User: The target is the YbaB/EbfC family nucleoid-associated protein from Nocardia.

Target sequence: MKTMGVSRVAISNPDELNDLVNKTFDQIKAFEDRAHSALLHASTQSFTGTSRDKQVTATVSGDGRMVLGVRLERGFGDLSRPAWALADDIDIACAGIVEAIRDARRQAVSNSIQQLAREFPEAFELLKDLEQ

Starting minibinder: MKIEYSLTKEEDPKKGIVSFTLQKTVEDDDGKKIEVKVKVKSKKKNEKKAIKILLKIMMVVDLLVLLYFFFGGDDDFFFFLL

Advisor: All structures and binding outcomes here are predicted, and none is measured.

User: What does F71A do to the binder?

Advisor: F71, on helix 1, rests against target D63, A108, V109 and S112. The mutant underperforms the starting baseline in silico and cannot be placed reliably on the target. Alanine probably leaves empty a space the ring filled.

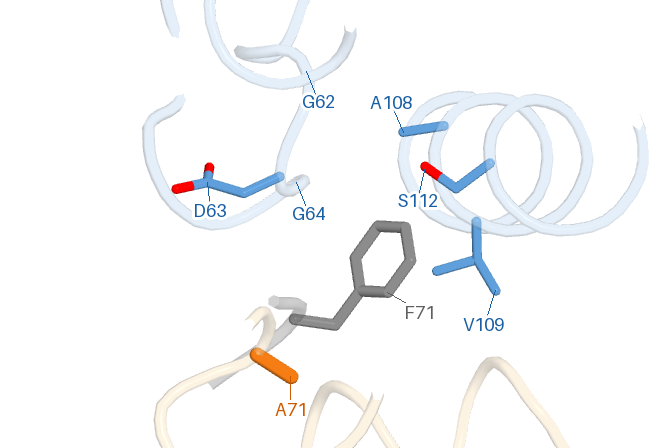
F71A near target D63, A108, V109 and S112, with the old side chain gray, the new one orange and target residues blue. Dashes in these pictures mark polar contacts in a single prediction; only those that persist from model to model count as bonds in the text.

User: What about F20H, on strand 2?

Advisor: F20 touches target L17. In silico, the mutant matches the baseline. Histidine makes no lasting contact, so that interaction seems dispensable. The baseline stays.

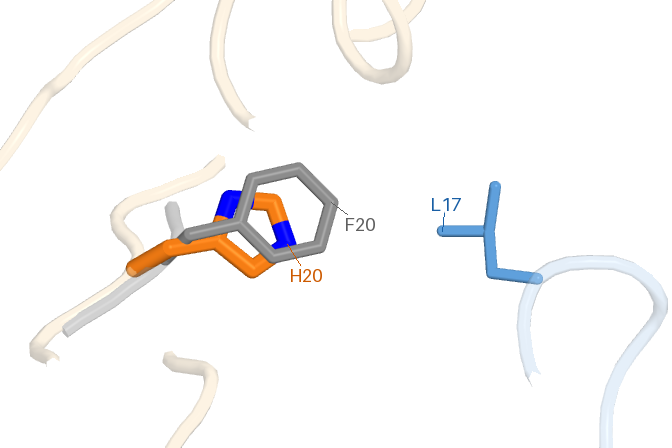
F20H beside target L17.

User: And L55G/F70H, both on helix 1?

Advisor: L55 lies against target T24, F25 and I28. F70 meets target L39, S43, G62 and D63, and its backbone hydrogen-bonds to R65. The pair outperforms in silico and becomes the baseline.

H70 keeps most of those contacts, and its polar ring may suit the serine and aspartate nearby. G55 only grazes T24 and I28, while binder I51 gains target L20 and T24, and binder M58 gains I28. Less bulk may let the helix settle differently, but neither swap can be credited alone.

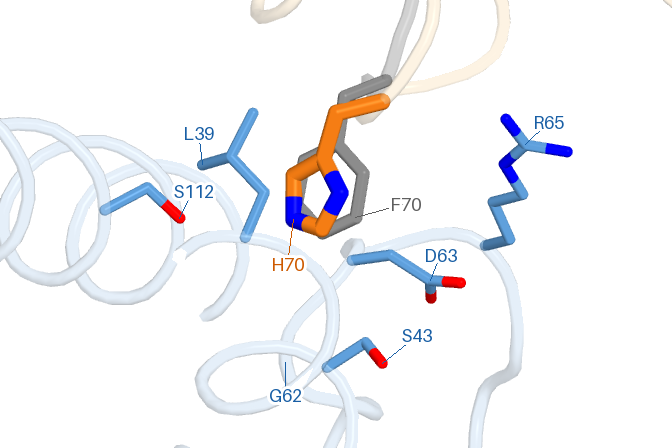
F70H among target L39, S43, G62, D63, R65 and S112.

User: How does F71W/F77K fare?

Advisor: F71 occupies its site by target D63, A108, V109 and S112, and F77, on helix 2, leans on target R105. This mutant underperforms by a wide margin in silico, with no dependable binding arrangement. Tryptophan may be too large, or lysine may be repelled by the arginine.

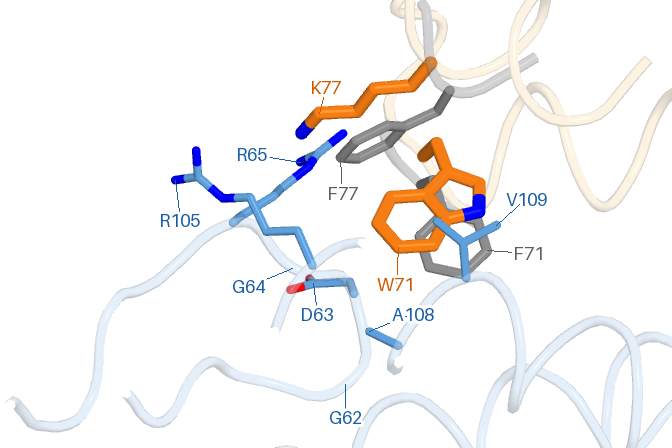
F71W/F77K near target D63, R105, A108 and V109.

User: What happens with E47Q/M59F/F77V?

Advisor: On helix 1, E47 touches target L17 and M59 meets Q27, I28 and F31, while F77 on helix 2 contacts R105. Together the swaps underperform in silico. F59 keeps the same partners, but Q47 only skims target E16, V77 has no consistent partner, and binder K52 loses target L20. Thinner packing could explain it, though no single swap is isolated.

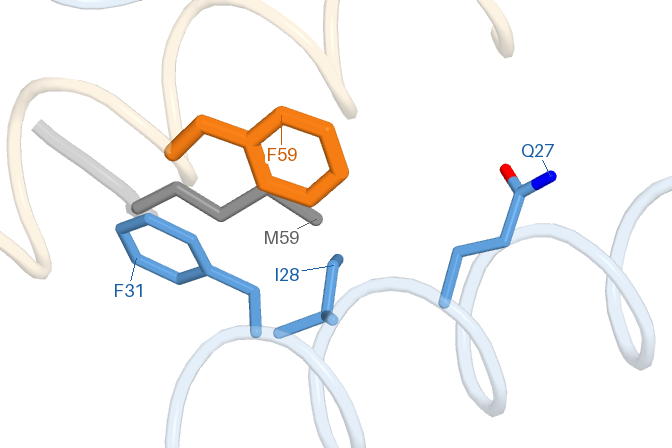
M59F against target Q27, I28 and F31.

User: Does V38I matter?

Advisor: V38, on strand 3, has no regular contact with the target. The mutant ties with the baseline in silico and is not kept. Isoleucine makes no contact either, so its extra carbon presumably adds nothing.

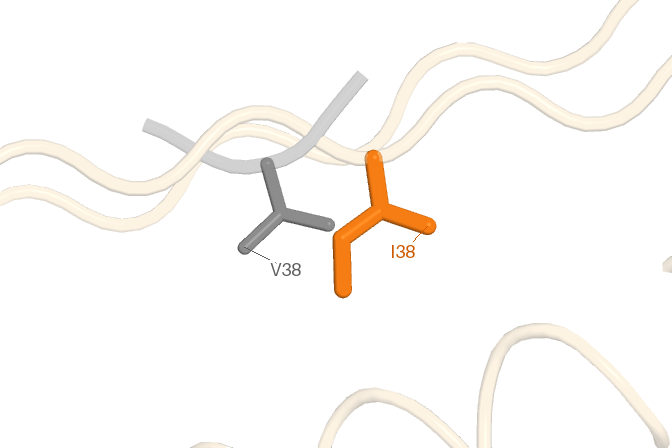
V38I, with no target residue close enough to draw.

User: And the same swap on helix 1, V60I?

Advisor: V60 sits against target A123, L126 and L127. In silico it comes out even, leaving the baseline unchanged. I60 keeps both leucines but loses A123, and binder L64 loses L127. This nonpolar patch seems to tolerate added bulk without rewarding it.

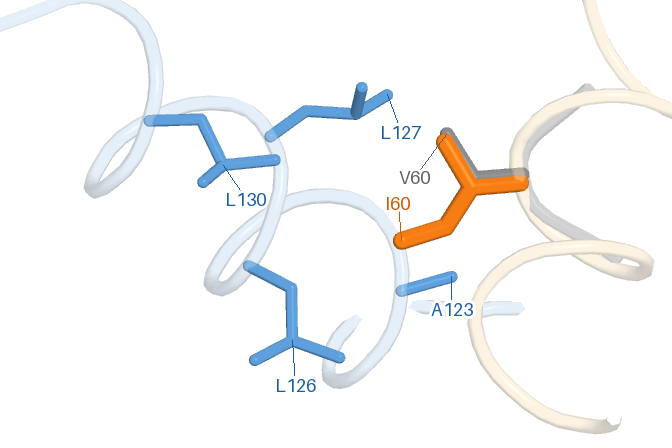
V60I by target A123, L126, L127 and L130.

User: What does L66W do?

Advisor: L66, on helix 1, brushes target E32, A35, H36 and L39. Tryptophan underperforms in silico, and the complex becomes uncertain. A large, rigid ring may not fit along this stretch of target helix.

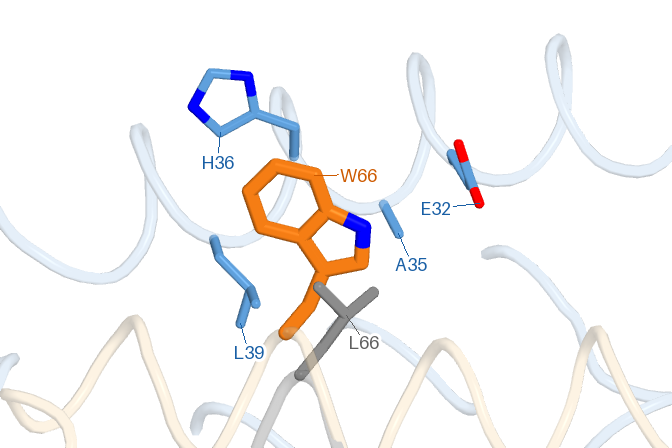
L66W near target E32, A35, H36 and L39.

User: How about L7A/K24A?

Advisor: L7, on strand 1, contacts target V21 and F25, and K24, on strand 2, forms a salt bridge with target E32. The double mutant underperforms in silico. No trustworthy placement emerges, plausibly because the sheet gives up both hydrophobic packing and a charge pair.

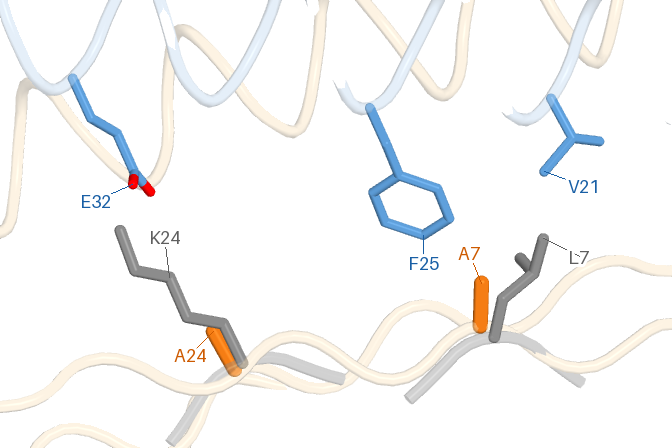
L7A/K24A laid onto the earlier design's pose, with target V21, F25 and E32.

User: And F71K/G72W?

Advisor: F71 nestles among target D63, A108, V109 and S112, and G72, in the following loop, just reaches R65. In silico this pair underperforms severely, with no reliable docking. Lysine may be a poor substitute for a ring in this partly nonpolar site, and tryptophan may crowd or stiffen the turn.

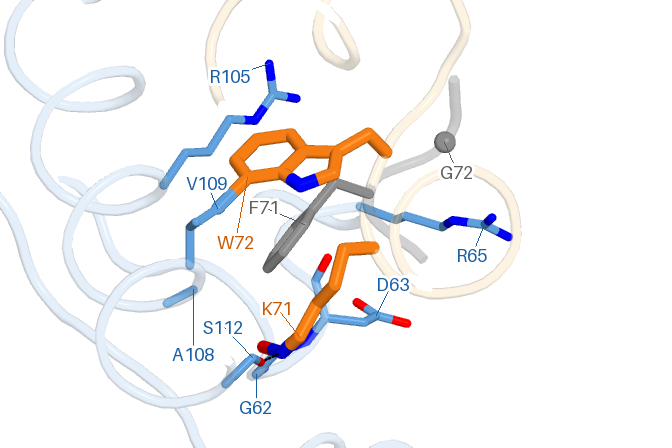
F71K/G72W near target D63, R65, R105, A108, V109 and S112.

User: What comes of Y5L/L7A, both on strand 1?

Advisor: Y5 lies on target F25 and I28 and hydrogen-bonds to E32, while L7 covers V21 and F25. The result underperforms the baseline in silico. L5 loses the hydrogen bond and only grazes I28 and K29, and A7 keeps just F25. Both mutants carrying L7A fall behind, which hints that the leucine matters, although it is never changed alone.

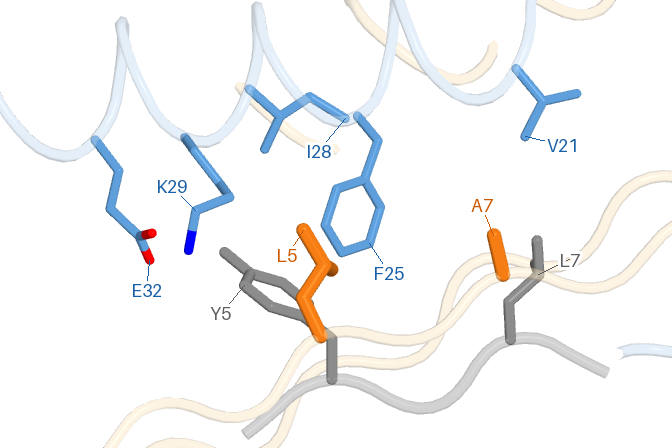
Y5L/L7A facing target V21, F25, I28, K29 and E32.

User: What about G55L/K56E?

Advisor: On helix 1, G55 lightly touches target T24 and I28, and K56 skims L126. These swaps underperform in silico. The restored leucine meets T24, Q27 and I28, but binder M58 and M59 lose I28 and binder K52 loses L20. Leucine may prop the helix away from the target. E56 still skims L126, and its negative charge may also sit poorly near target E122.

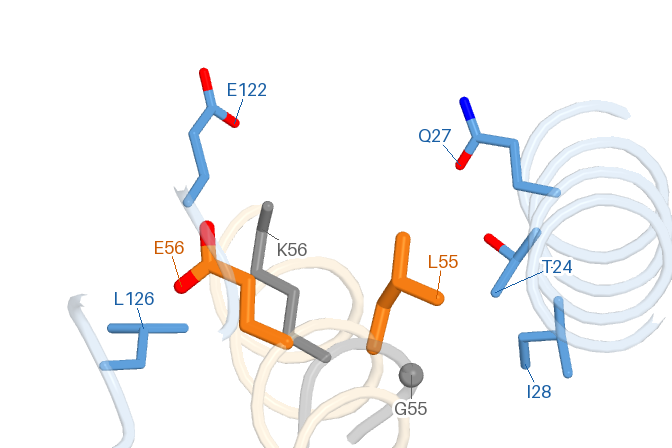
G55L/K56E with target T24, Q27, I28, E122 and L126.

User: Does F80D change things?

Advisor: F80, on helix 2, has marginal contact with target R106 and V109. The mutant holds level in silico, so the baseline stands. D80 only brushes target R102, while binder L81 picks up V109. The ring appears replaceable.

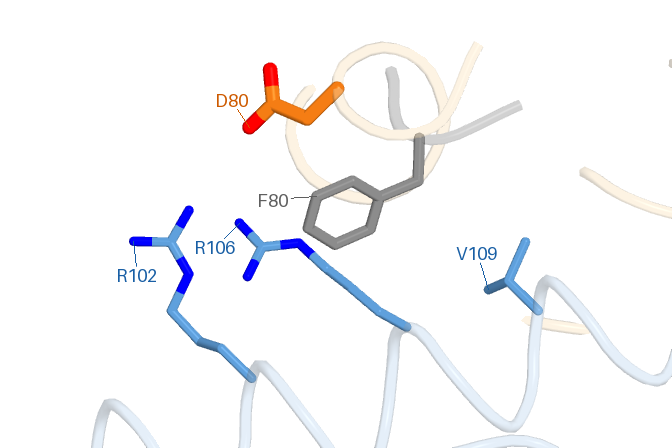
F80D near target R102, R106 and V109.

User: And L82I?

Advisor: L82, the binder's terminal residue, has no stable target partner. In silico the mutant is on a par with the baseline and is set aside. Isoleucine finds no partner either, as might be expected at a loose chain end.

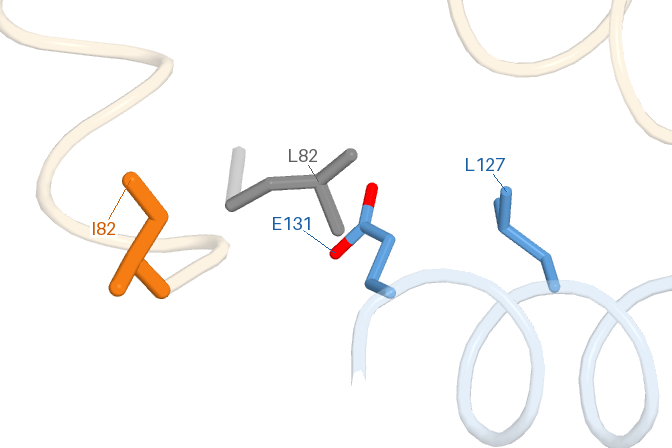
L82I near target L127 and E131.

User: What does F71H do?

Advisor: F71 fills the space between target D63, A108, V109 and S112. Histidine outperforms it greatly in silico, giving a new baseline.

H71 keeps all that packing and adds hydrogen bonds to target S112 and the backbone of D63, while its own backbone bonds to R105. Binder L67 gains S112 and I113, and binder D76 forms a salt bridge with R102. The site seems to favor a compact ring that also satisfies its polar groups. That fits the mutants with alanine, tryptophan and lysine here, none of which offers that combination.

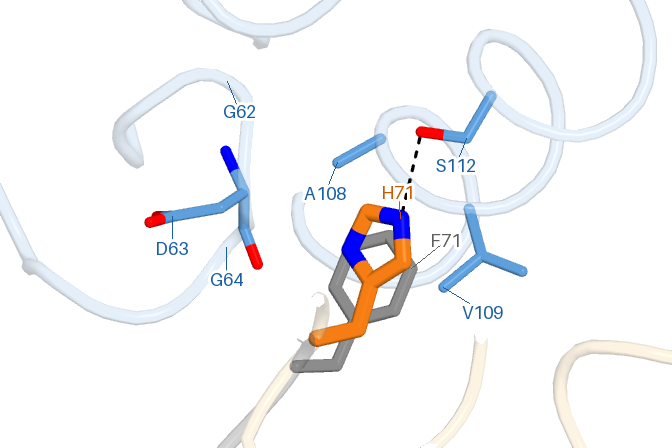
F71H among target G62, D63, G64, A108, V109 and S112.

User: How does G55V fare?

Advisor: G55 makes only glancing contact with target T24 and I28. With valine there, the binder underperforms in silico. V55 presses against both, yet binder K52 loses L20 and binder M58 loses I28, as happened with leucine. Since this swap comes alone, it supports the idea that bulk at 55 costs the neighbors their contacts, even though glycine usually destabilizes helices.

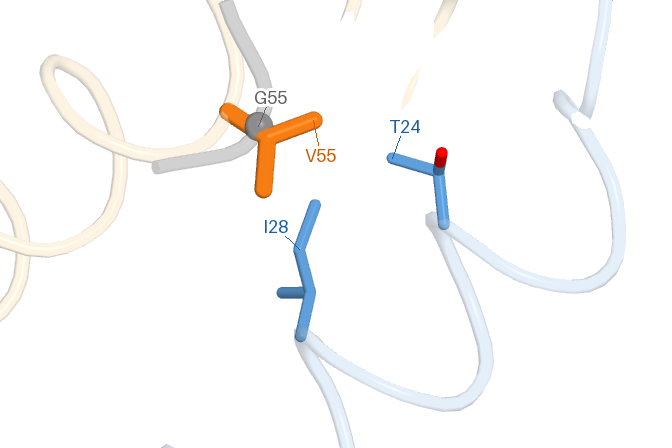
G55V against target T24 and I28.

User: What about I3T/I57K/V60A?

Advisor: Neither I3 on strand 1 nor I57 on helix 1 holds a target contact, while V60 meets A123, L126 and L127. The combination outperforms in silico and takes over as the baseline. T3 grazes target M4, G5 and V6, K57 reaches L130, and A60 keeps valine's partners. Lysine's long carbon chain may extend the packing, and alanine may allow a closer fit, but their contributions cannot be separated from each other or from T3.

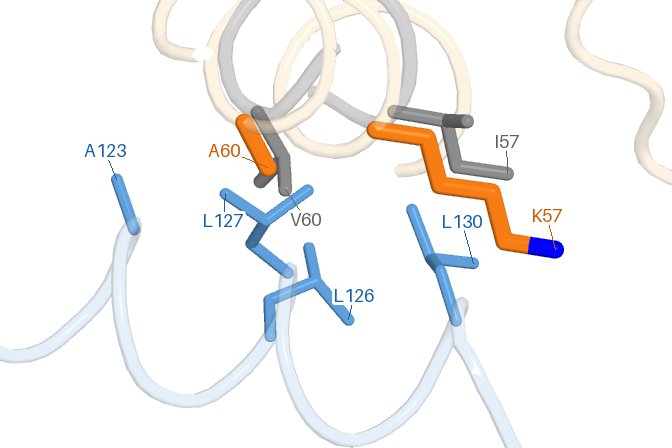
V60A and I57K by target A123, L126, L127 and L130.

User: And L66Y/F77L?

Advisor: L66 rests on target E32 and A35, and F77 on V109. In silico, the mutant underperforms. Y66 hydrogen-bonds to E32 and meets H36, and L77 touches R105, R106 and V109. However, binder H71 loses its backbone bond to R105, and binder D76 loses its salt bridge with R102. Those losses may outweigh the gains. A large ring at 66 is suspect, given L66W, but either swap could be responsible.

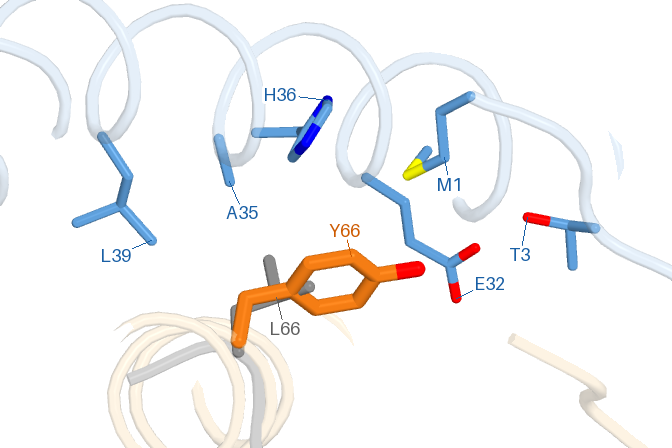
L66Y near target E32, A35, H36 and L39.

User: Which design is best overall?

Advisor: The baseline carrying I3T/L55G/I57K/V60A/F70H/F71H. It far outperforms the start in silico, and its interface is predicted with confidence.

Final sequence: MKTEYSLTKEEDPKKGIVSFTLQKTVEDDDGKKIEVKVKVKSKKKNEKKAIKILGKKMMAVDLLVLLYFHHGGDDDFFFFLL

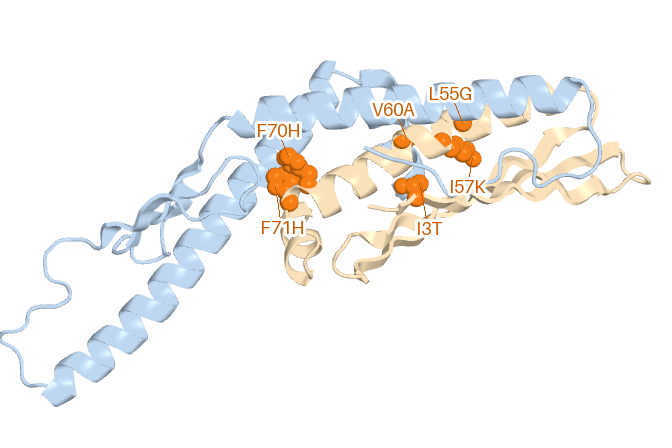
The final complex, with the target pale blue, the binder pale orange and side chains that differ from the start as orange spheres.

User: What does this target want from a binder?

Advisor: The predictions favor a long helix with a nonpolar face. Binder I51, M58 and M59 cover the target stretch from L17 to F31, while A60, L63, L64 and L67 meet I113, L116, A123, F124 and L127. Glycine is preferred at 55, and alanine is enough at 60.

The clearest predicted gain is histidine at 71, which combines ring packing with hydrogen bonds to target D63 and S112. Beside it, binder H70 contacts L39 and bonds through its backbone to R65. On the sheet, the favored design keeps Y5 and L7 over target V21, F25 and I28. Its charges largely complement the target's, with binder K24 facing E32, K56 facing E122, and D74 and D76 facing the R102 and R105 patch.

The predictions argue against bulk at 55, large rings at 66 and alanine at 71. More tentatively, since these swaps come in combinations, they disfavor tryptophan or lysine at 71, trimming L7 and replacing F77. The swaps tried at 20, 38, 80 and 82 make little predicted difference.